The target is Endonuclease III from the DPANN group.

Target sequence: MPEFILLEQKKAKTAIEILENKYKNVSYYLNFNGPMQLLVAAILSAQTKDTVVNDLTPELFRKYKTVEDFANADPQDLLNYVKKVSFAENKVKNIISCCKIINENYKGKIPNDMNSLLSLPGVGRKTANTILINAFGIVEGIPVDTWVIKLSYRIGLSKSKKPDEIENDLKEITDKKYWKNFAYVIKEHGHQICQSVKPKCEICPINNICPKNGVK

Starting binder sequence: DEEVIEAIEKLLEKFEKMLEELAEKVDDEDADELQFDLMMYVDEEGDELVDEIEELGGEGAEELIKEFVKVINQKDEDEFGAFFDLKEFLKKLQ

Predicted starting complex, target first:
Amino acid sequence: MPEFILLEQKKAKTAIEILENKYKNVSYYLNFNGPMQLLVAAILSAQTKDTVVNDLTPELFRKYKTVEDFANADPQDLLNYVKKVSFAENKVKNIISCCKIINENYKGKIPNDMNSLLSLPGVGRKTANTILINAFGIVEGIPVDTWVIKLSYRIGLSKSKKPDEIENDLKEITDKKYWKNFAYVIKEHGHQICQSVKPKCEICPINNICPKNGVK
Amino acid sequence: DEEVIEAIEKLLEKFEKMLEELAEKVDDEDADELQFDLMMYVDEEGDELVDEIEELGGEGAEELIKEFVKVINQKDEDEFGAFFDLKEFLKKLQ
């Protein structure tokens, strides 16, 4: 039975610091102008390549310019703009529903607090943190995407599968100055070095302290 | 080579079933857990398949591994696209 090895807190903080320094120039990867476009782009991005979303959003945002435009959109018309994304029909439903709620309950302005964002269909903590950080400059947590889940397990930062539990574990060991970019640092590390099949551990800057949970 | 093709076919069968289940449970936290399970399964099977190809060896094994790793790791960004790309990879082997 393979045993998960939780990295000692001091080593975990060191590993995070090394990665944050290595990837200090990374930034958020979806194109948007303002909170409404970010909300829509973030909903579209779930389980979908960033490039697919970024390819479709210029034309999408030329057609739909306001929260009211999305709230009143014909679902089939909106679907035609976004059909390349995974789960496009459900995402269209969620976008329209979100924007109706925003018009009715938030006077057409995207809310900037966690509880209000979490009340929106299709908006979980990852998306809410992403909006707070990138549209509003509010850092209350760490976005947890599939890369954060995988590399947190591998590095021994968290053994949980649940994003909310992983976020809490990460907040306990991560200096708050690193929360803003944590997910983007981890994603870049996953792309360049700690890839899914055949991770390049031999060139990894944390090779000597990483327990490599689930590797080989 | 027949053993490798069979292993990829088996991977594709389970990958498809897990994608179908994910599509049925799309929307909330159930999808996140299922996506994680899919990710872990494909990672483990992918590593085992690479190890198998390395052990069998033969002409072109290194290039086959390189191409396979590239295709299967696309799943981290797009599971459905990676599934279709892996099907195309299998066709090239046959």

Every structure and binding outcome here is a computer prediction, and nothing has been measured experimentally.

We begin with two substitutions, D76V and E79P. In the binder's third helix, Asp76 lies against the target's Trp147, forms a salt bridge with Lys150 and hydrogen-bonds to Ser196. Binder Glu79, opening the fourth helix, rests on target Gln47. The predicted verdict is a gain. Val76 gives up the salt bridge but nestles against Thr146 and Trp147, with a backbone hydrogen bond to Thr146, while Pro79 stays on Gln47. Valine may suit this partly nonpolar patch, and proline often fits a helix's start, but we cannot divide the credit. Both are kept, and this variant becomes the parent sequence.

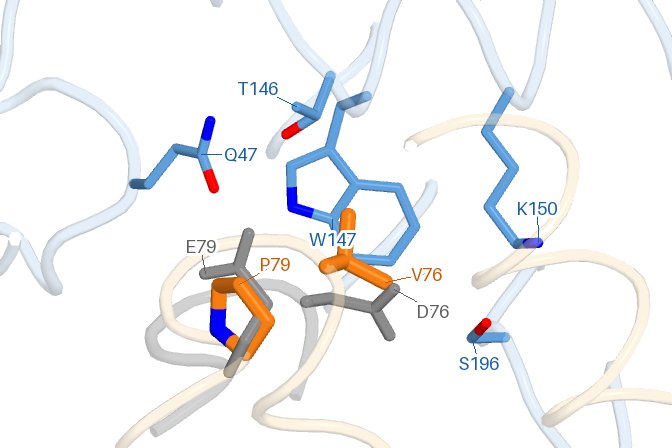
D76V and E79P near target Gln47, Thr146, Trp147, Lys150 and Ser196, with old side chains in gray, new ones in orange and target residues in blue. Dashes in these pictures mark polar contacts in a single prediction; the text follows the consensus of the predictions, so the two can differ.

Next come V50L and Q74W. Binder Val50, in the second helix, touches target Lys198, and Gln74, in the third, hydrogen-bonds to target Lys49. Under this variant, interaction with the target is predicted to be disfavoured. Leu50 reaches Val197 as well as Lys198, and Trp74 leans on Lys49 without the hydrogen bond. Extra bulk may be poor compensation for that polar contact, though either substitution could be responsible. We keep neither.

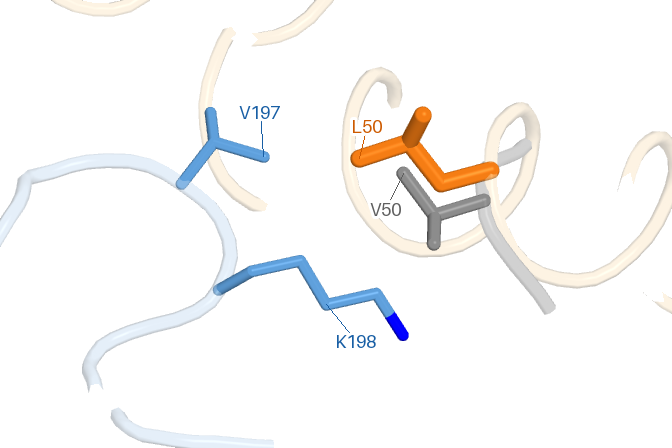
V50L beside target Val197 and Lys198.

Now take D47Q, in the second helix, where binder Asp47 hydrogen-bonds to the backbone of target Lys198. The variant's affinity is estimated to be close to that of the parent sequence. Glutamine makes the same bond, and the binder's Ile65 and Val69 come against Lys198. The bond apparently does not require a negative charge. The parent sequence stands.

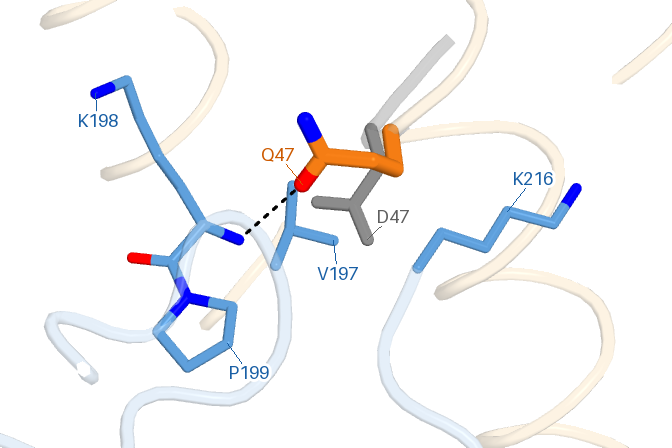
D47Q among target Val197, Lys198, Pro199 and Lys216.

Consider Q35M with V76D. Binder Gln35, in the second helix, hydrogen-bonds to target Gln47 and touches Thr146, while Val76 sits against Thr146 and Trp147. When evaluated, the pair hurts predicted binding. Met35 touches Gln47 but loses the hydrogen bond. Asp76 recovers its links to Lys150 and Ser196 and surrenders those to Thr146. Both positions thus let go of Thr146, which may explain the loss, although their effects are not separated. Both substitutions are dropped.

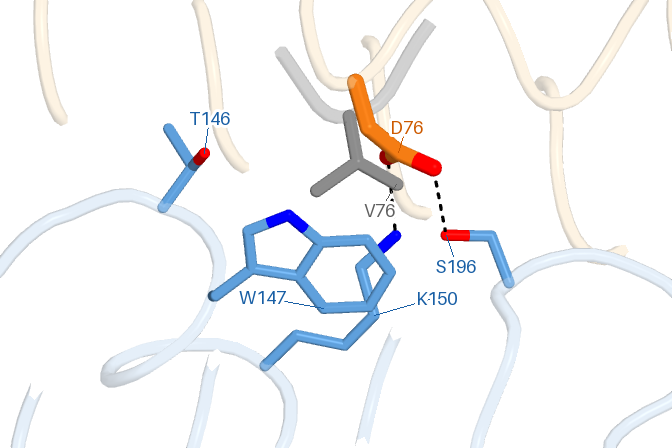
V76D near target Thr146, Trp147, Lys150 and Ser196.

Here Q35M is paired with F80E. Binder Gln35 contacts target Gln47 and Thr146, and Phe80, in the fourth helix, lies against target Phe87. Were the binder to take on both, the expected result would be a large loss of binding. No reliable bound arrangement emerges. Since Met35 still allowed one in the previous variant, suspicion falls on putting a charged glutamate against an aromatic ring, but that is an inference. We retain the parent sequence.

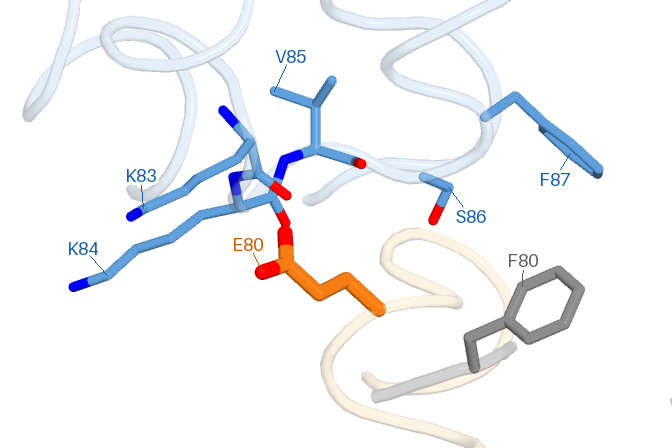
F80E overlaid on the parent sequence's pose, beside the target stretch from Lys83 to Phe87.

We turn to D32P, early in the second helix, where binder Asp32 rests on target Pro163. Once it is introduced, the modelled interaction strengthens. Pro32 keeps that contact, and elsewhere binder Asp78 gains a hydrogen bond to the backbone of target Lys49. A nonpolar ring is plausibly a better neighbour for the target's proline than a carboxylate is, and it may also steady this end of the helix. D32P joins the parent sequence.

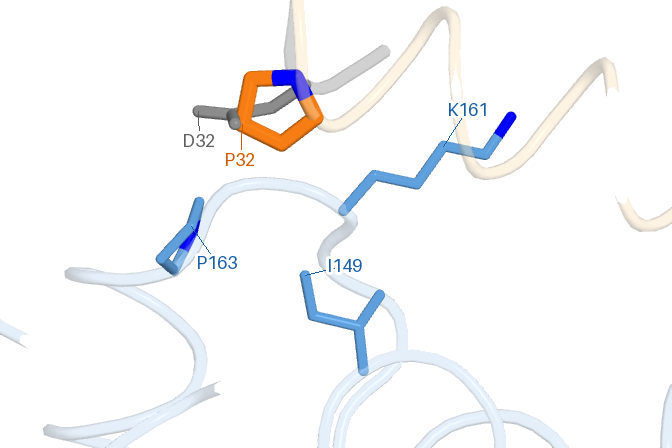
D32P with target Ile149, Lys161 and Pro163.

Now E77L, at the end of the third helix. Binder Glu77 hydrogen-bonds to target Trp147 and His191, lies against Trp147 and makes a backbone-to-backbone bond with Thr48, though it also sits near the like charge of Asp50. The computed verdict is a large loss, and the binder has no dependable placement on the target. Leucine removes the possible repulsion but cannot accept side-chain hydrogen bonds, which probably matter much more. Glu77 stays.

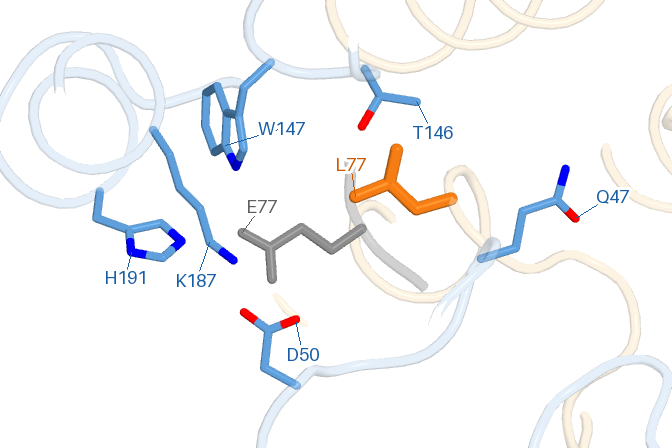
E77L overlaid on the parent sequence's pose, near target Asp50, Trp147, Lys187 and His191.

In the same helix we have K75V, where binder Lys75 hydrogen-bonds to target Ser196. Under this variant, the interaction is expected to be essentially unaffected. Valine only grazes Ser196, but binder Asn73 picks up a bond to that residue's backbone, and Met39 and Val76 gain contacts with target Thr146 and Lys150, respectively. The lysine's bond seems replaceable. The parent sequence is unchanged.

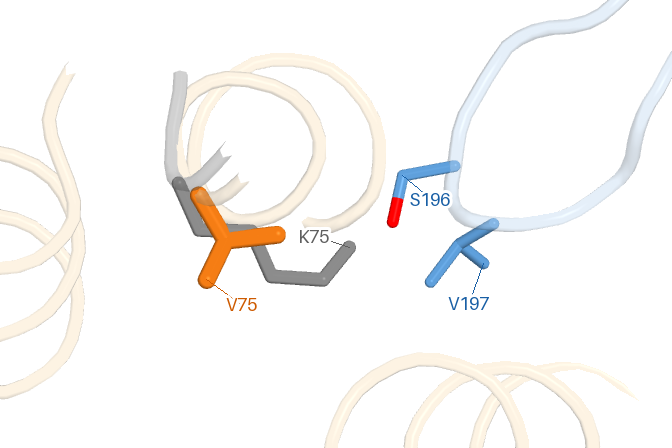
K75V next to target Ser196 and Val197.

The next variant combines E24P in the binder's first helix with E44L in its second. Neither glutamate has a lasting contact with the target. Affinity is estimated to be about that of the parent sequence. Pro24 remains out of contact, Leu44 just brushes target Lys216, and binder Gln35 slips off Thr146. These positions probably lie too far to the margin to matter much, and neither substitution is adopted.

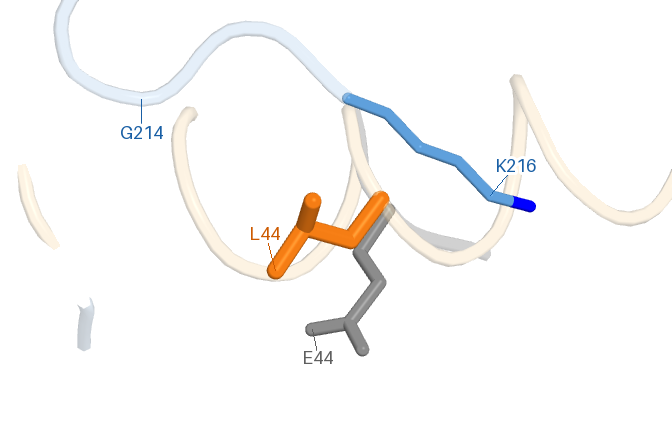
E44L near target Gly214 and Lys216.

Now look at E33M and F36M, both in the second helix. Binder Glu33 touches target Lys161, and Phe36 sits among Ile149, Tyr153 and Lys161. On evaluation, this pair badly hurts predicted binding. The binder shifts, with Met33 meeting Tyr153 and Met36 holding only Ile149 and Lys161. The salt bridges from binder Asp37 to Lys161 and from Asp43 to Arg154 disappear. A flexible methionine may seat the helix less well than a flat ring, though losing Glu33's charge could also contribute. We discard both.

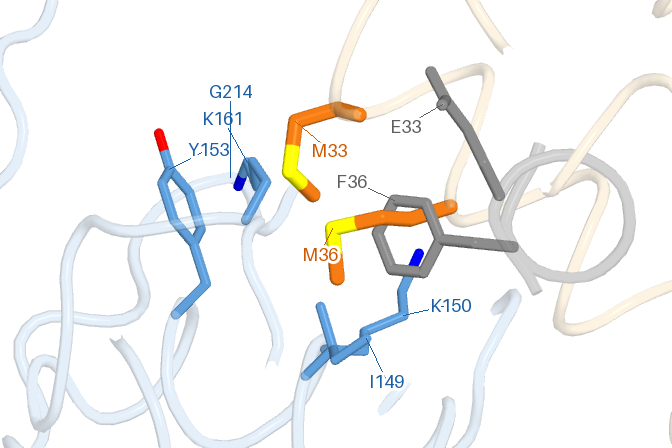
F36M and E33M near target Ile149, Lys150, Tyr153 and Lys161.

Q74N shortens the binder side chain that hydrogen-bonds to target Lys49, while keeping its amide. Were the binder to adopt it, the predicted result would be a loss of binding. Asn74 hardly reaches Lys49, and binder Asp78 loses its bond to that lysine's backbone. Together with the earlier tryptophan variant, this suggests the position needs both a polar tip and sufficient length. Gln74 remains.

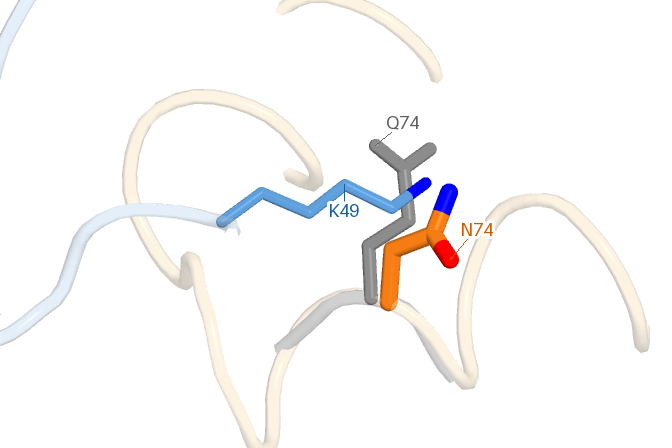
Q74N beside target Lys49.

F80Y adds a hydroxyl to the binder ring that lies against target Phe87. Once it is introduced, the computed interaction weakens sharply. The binder moves, and Tyr80 has no persistent target contact. Binder Ala23 and Val26 also leave Phe87, and Gln35 loses its bond to Gln47, despite new contacts elsewhere. As the glutamate variant suggested, this nonpolar cluster seems to have little tolerance for a polar group. We keep Phe80.

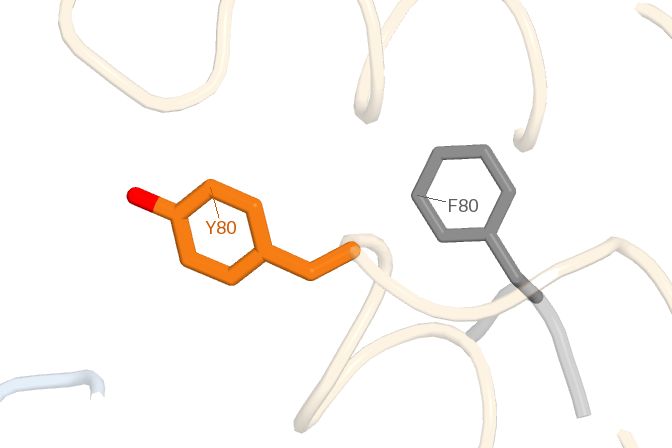
F80Y with the old binder overlaid on the new pose, where no target residue is near enough to be drawn.

Next are D37I and V76T. Binder Asp37, in the second helix, forms a salt bridge with target Lys161, and Val76 lies against Thr146 and Trp147. The predicted verdict is a heavy loss, with no trustworthy complex to inspect. Isoleucine cannot pair with lysine's charge, and threonine puts a hydroxyl where valine had a methyl group. Either could be costly, and neither is carried forward.

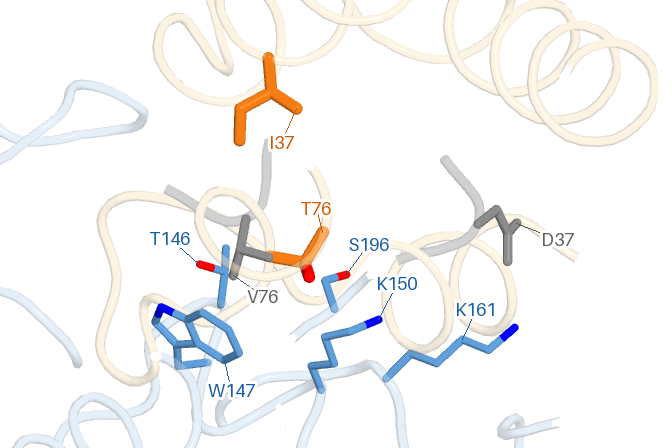
V76T and D37I overlaid on the parent sequence's pose, near target Thr146, Trp147, Lys150 and Lys161.

Take D47S with D85L. Binder Asp47 bonds to the backbone of target Lys198 and touches Lys216, while Asp85, in the fourth helix, has no regular target partner. Under this variant, interaction is predicted to be strongly disfavoured. Ser47 only skims Val197 and Lys198, Leu85 remains out of contact, and binder Asp43, Asn73 and Lys75 lose links to target Ser196. Serine may be too short for the bond that aspartate and glutamine both make, though an indirect effect of Leu85 cannot be excluded. The parent sequence holds.

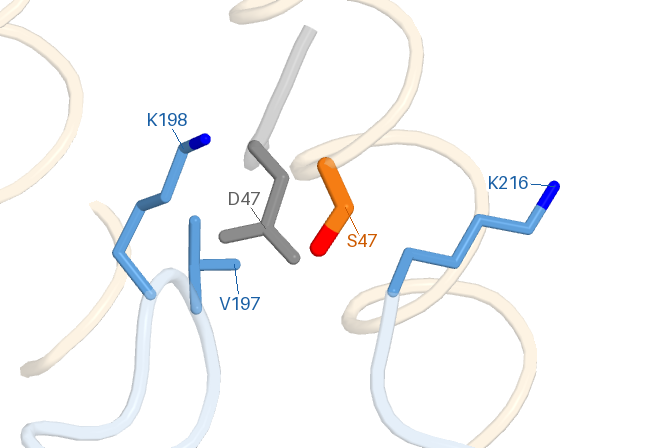
D47S near target Val197, Lys198 and Lys216.

Now D43E, in the middle of the second helix. Binder Asp43 forms salt bridges with target Lys150 and Arg154, and both touches and hydrogen-bonds to Ser196. The variant's affinity is estimated to be far below that of the parent sequence, and no convincing docked position is found. The charge is unchanged, so the extra methylene presumably misplaces the carboxylate among its partners. Asp43 is retained.

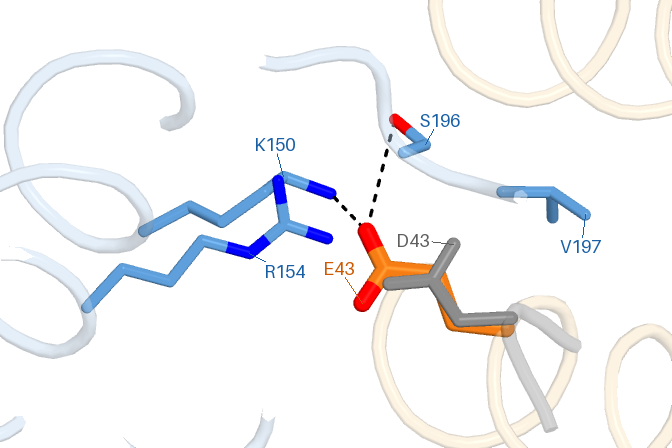
D43E among target Lys150, Arg154, Ser196 and Val197.

We move to E33S with E77D. Binder Glu33 touches target Lys161, and Glu77 bonds to Thr48, Trp147 and His191 while also resting against Trp147. Evaluated together, they hurt modelled binding. Ser33 scarcely meets Lys161. Asp77 preserves the hydrogen bonds but no longer lies against Trp147, and binder Val76 and Asp78 lose their bonds to target Thr146 and Lys49. The shorter acid may pull this region out of register, but Ser33 could share the blame. Neither is kept.

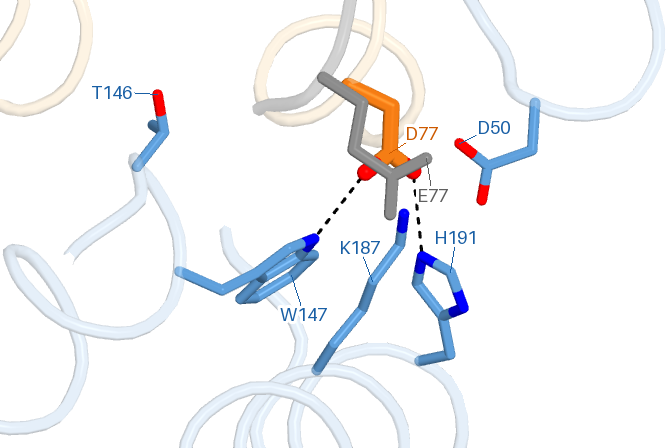
E77D with target Asp50, Thr146, Trp147, Lys187 and His191.

D43L puts a nonpolar side chain of similar shape in place of the binder aspartate that engages target Lys150, Arg154 and Ser196. Were the binder to take it on, we would expect a severe loss of binding. The prediction settles on no credible complex. Leucine offers neither salt bridges nor a side-chain hydrogen bond, so shape alone seems insufficient. The parent sequence stays as it is.

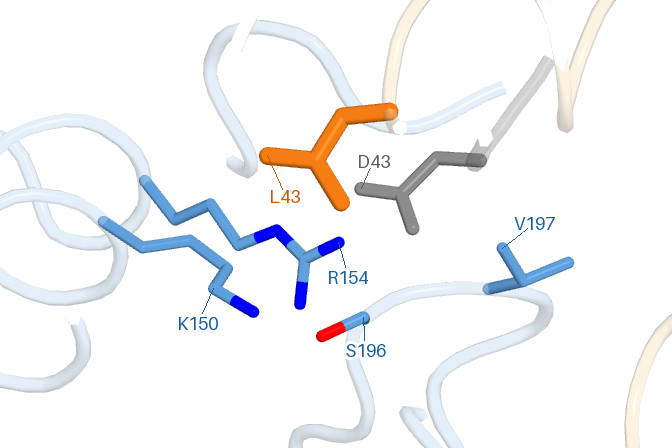
D43L near target Lys150, Arg154, Ser196 and Val197.

Now we pair D43A with K75V. Both original binder residues hydrogen-bond to target Ser196, and Asp43 also bridges to Lys150 and Arg154. Once these are introduced, the predicted interaction weakens greatly. Ala43 and Val75 make only glancing contacts, and binder Asp47 and Asp51 lose hold of target Lys216. Because K75V alone made little difference, D43A is the likely cause. With the glutamate and leucine results, this suggests that both charge and length matter here. The variant is set aside.

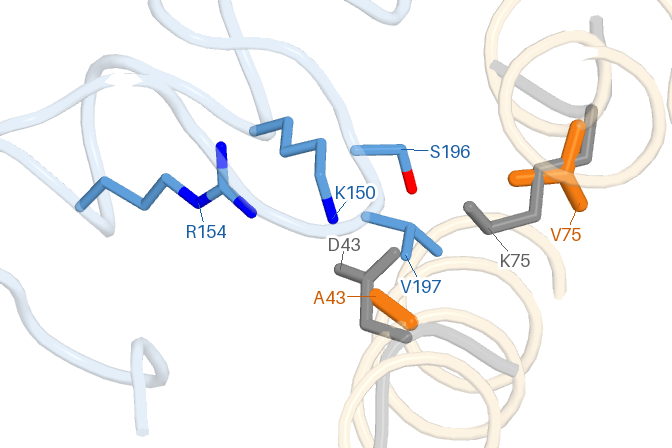
D43A and K75V near target Lys150, Arg154, Ser196 and Val197.

The best design overall carries D32P, D76V and E79P, and is predicted to bind far better than the starting binder, with a confidently modelled interface.

Final binder sequence: DEEVIEAIEKLLEKFEKMLEELAEKVDDEDAPELQFDLMMYVDEEGDELVDEIEELGGEGAEELIKEFVKVINQKVEDPFGAFFDLKEFLKKLQ

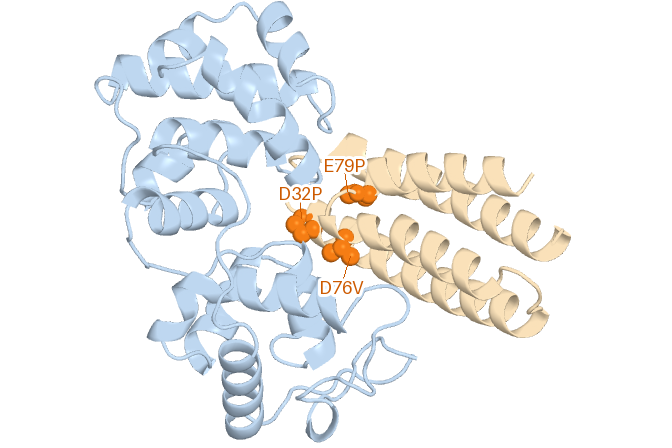
The whole final complex, with the target in pale blue, the binder in pale orange and side chains that differ from the start as orange spheres.

So what does this target want? The predictions favour precisely placed polar groups on the binder. Position 43 needs aspartate, facing target Lys150, Arg154 and Ser196. Position 77 does best with glutamate, bonding to Trp147 and His191, and position 74 with glutamine, long enough to reach Lys49. At 47, either aspartate or glutamine can engage the backbone of Lys198.

Around these, the predictions favour well-fitted nonpolar contacts, with binder Phe80 against target Phe87 and Pro32 against Pro163. Evidence from paired substitutions also supports Val76 against Thr146 and Trp147, Pro79 and Gln35 at Gln47, Phe36 among Ile149, Tyr153 and Lys161, and Asp37 bridging to Lys161. Positions 24, 44 and 75 appear more forgiving.

The changes to avoid, by these predictions, are adding polarity at 80, removing the acid at 43 or 77, and assuming that a similar side chain will do. Against this target, one extra methylene or hydroxyl can be enough to upset the modelled interface.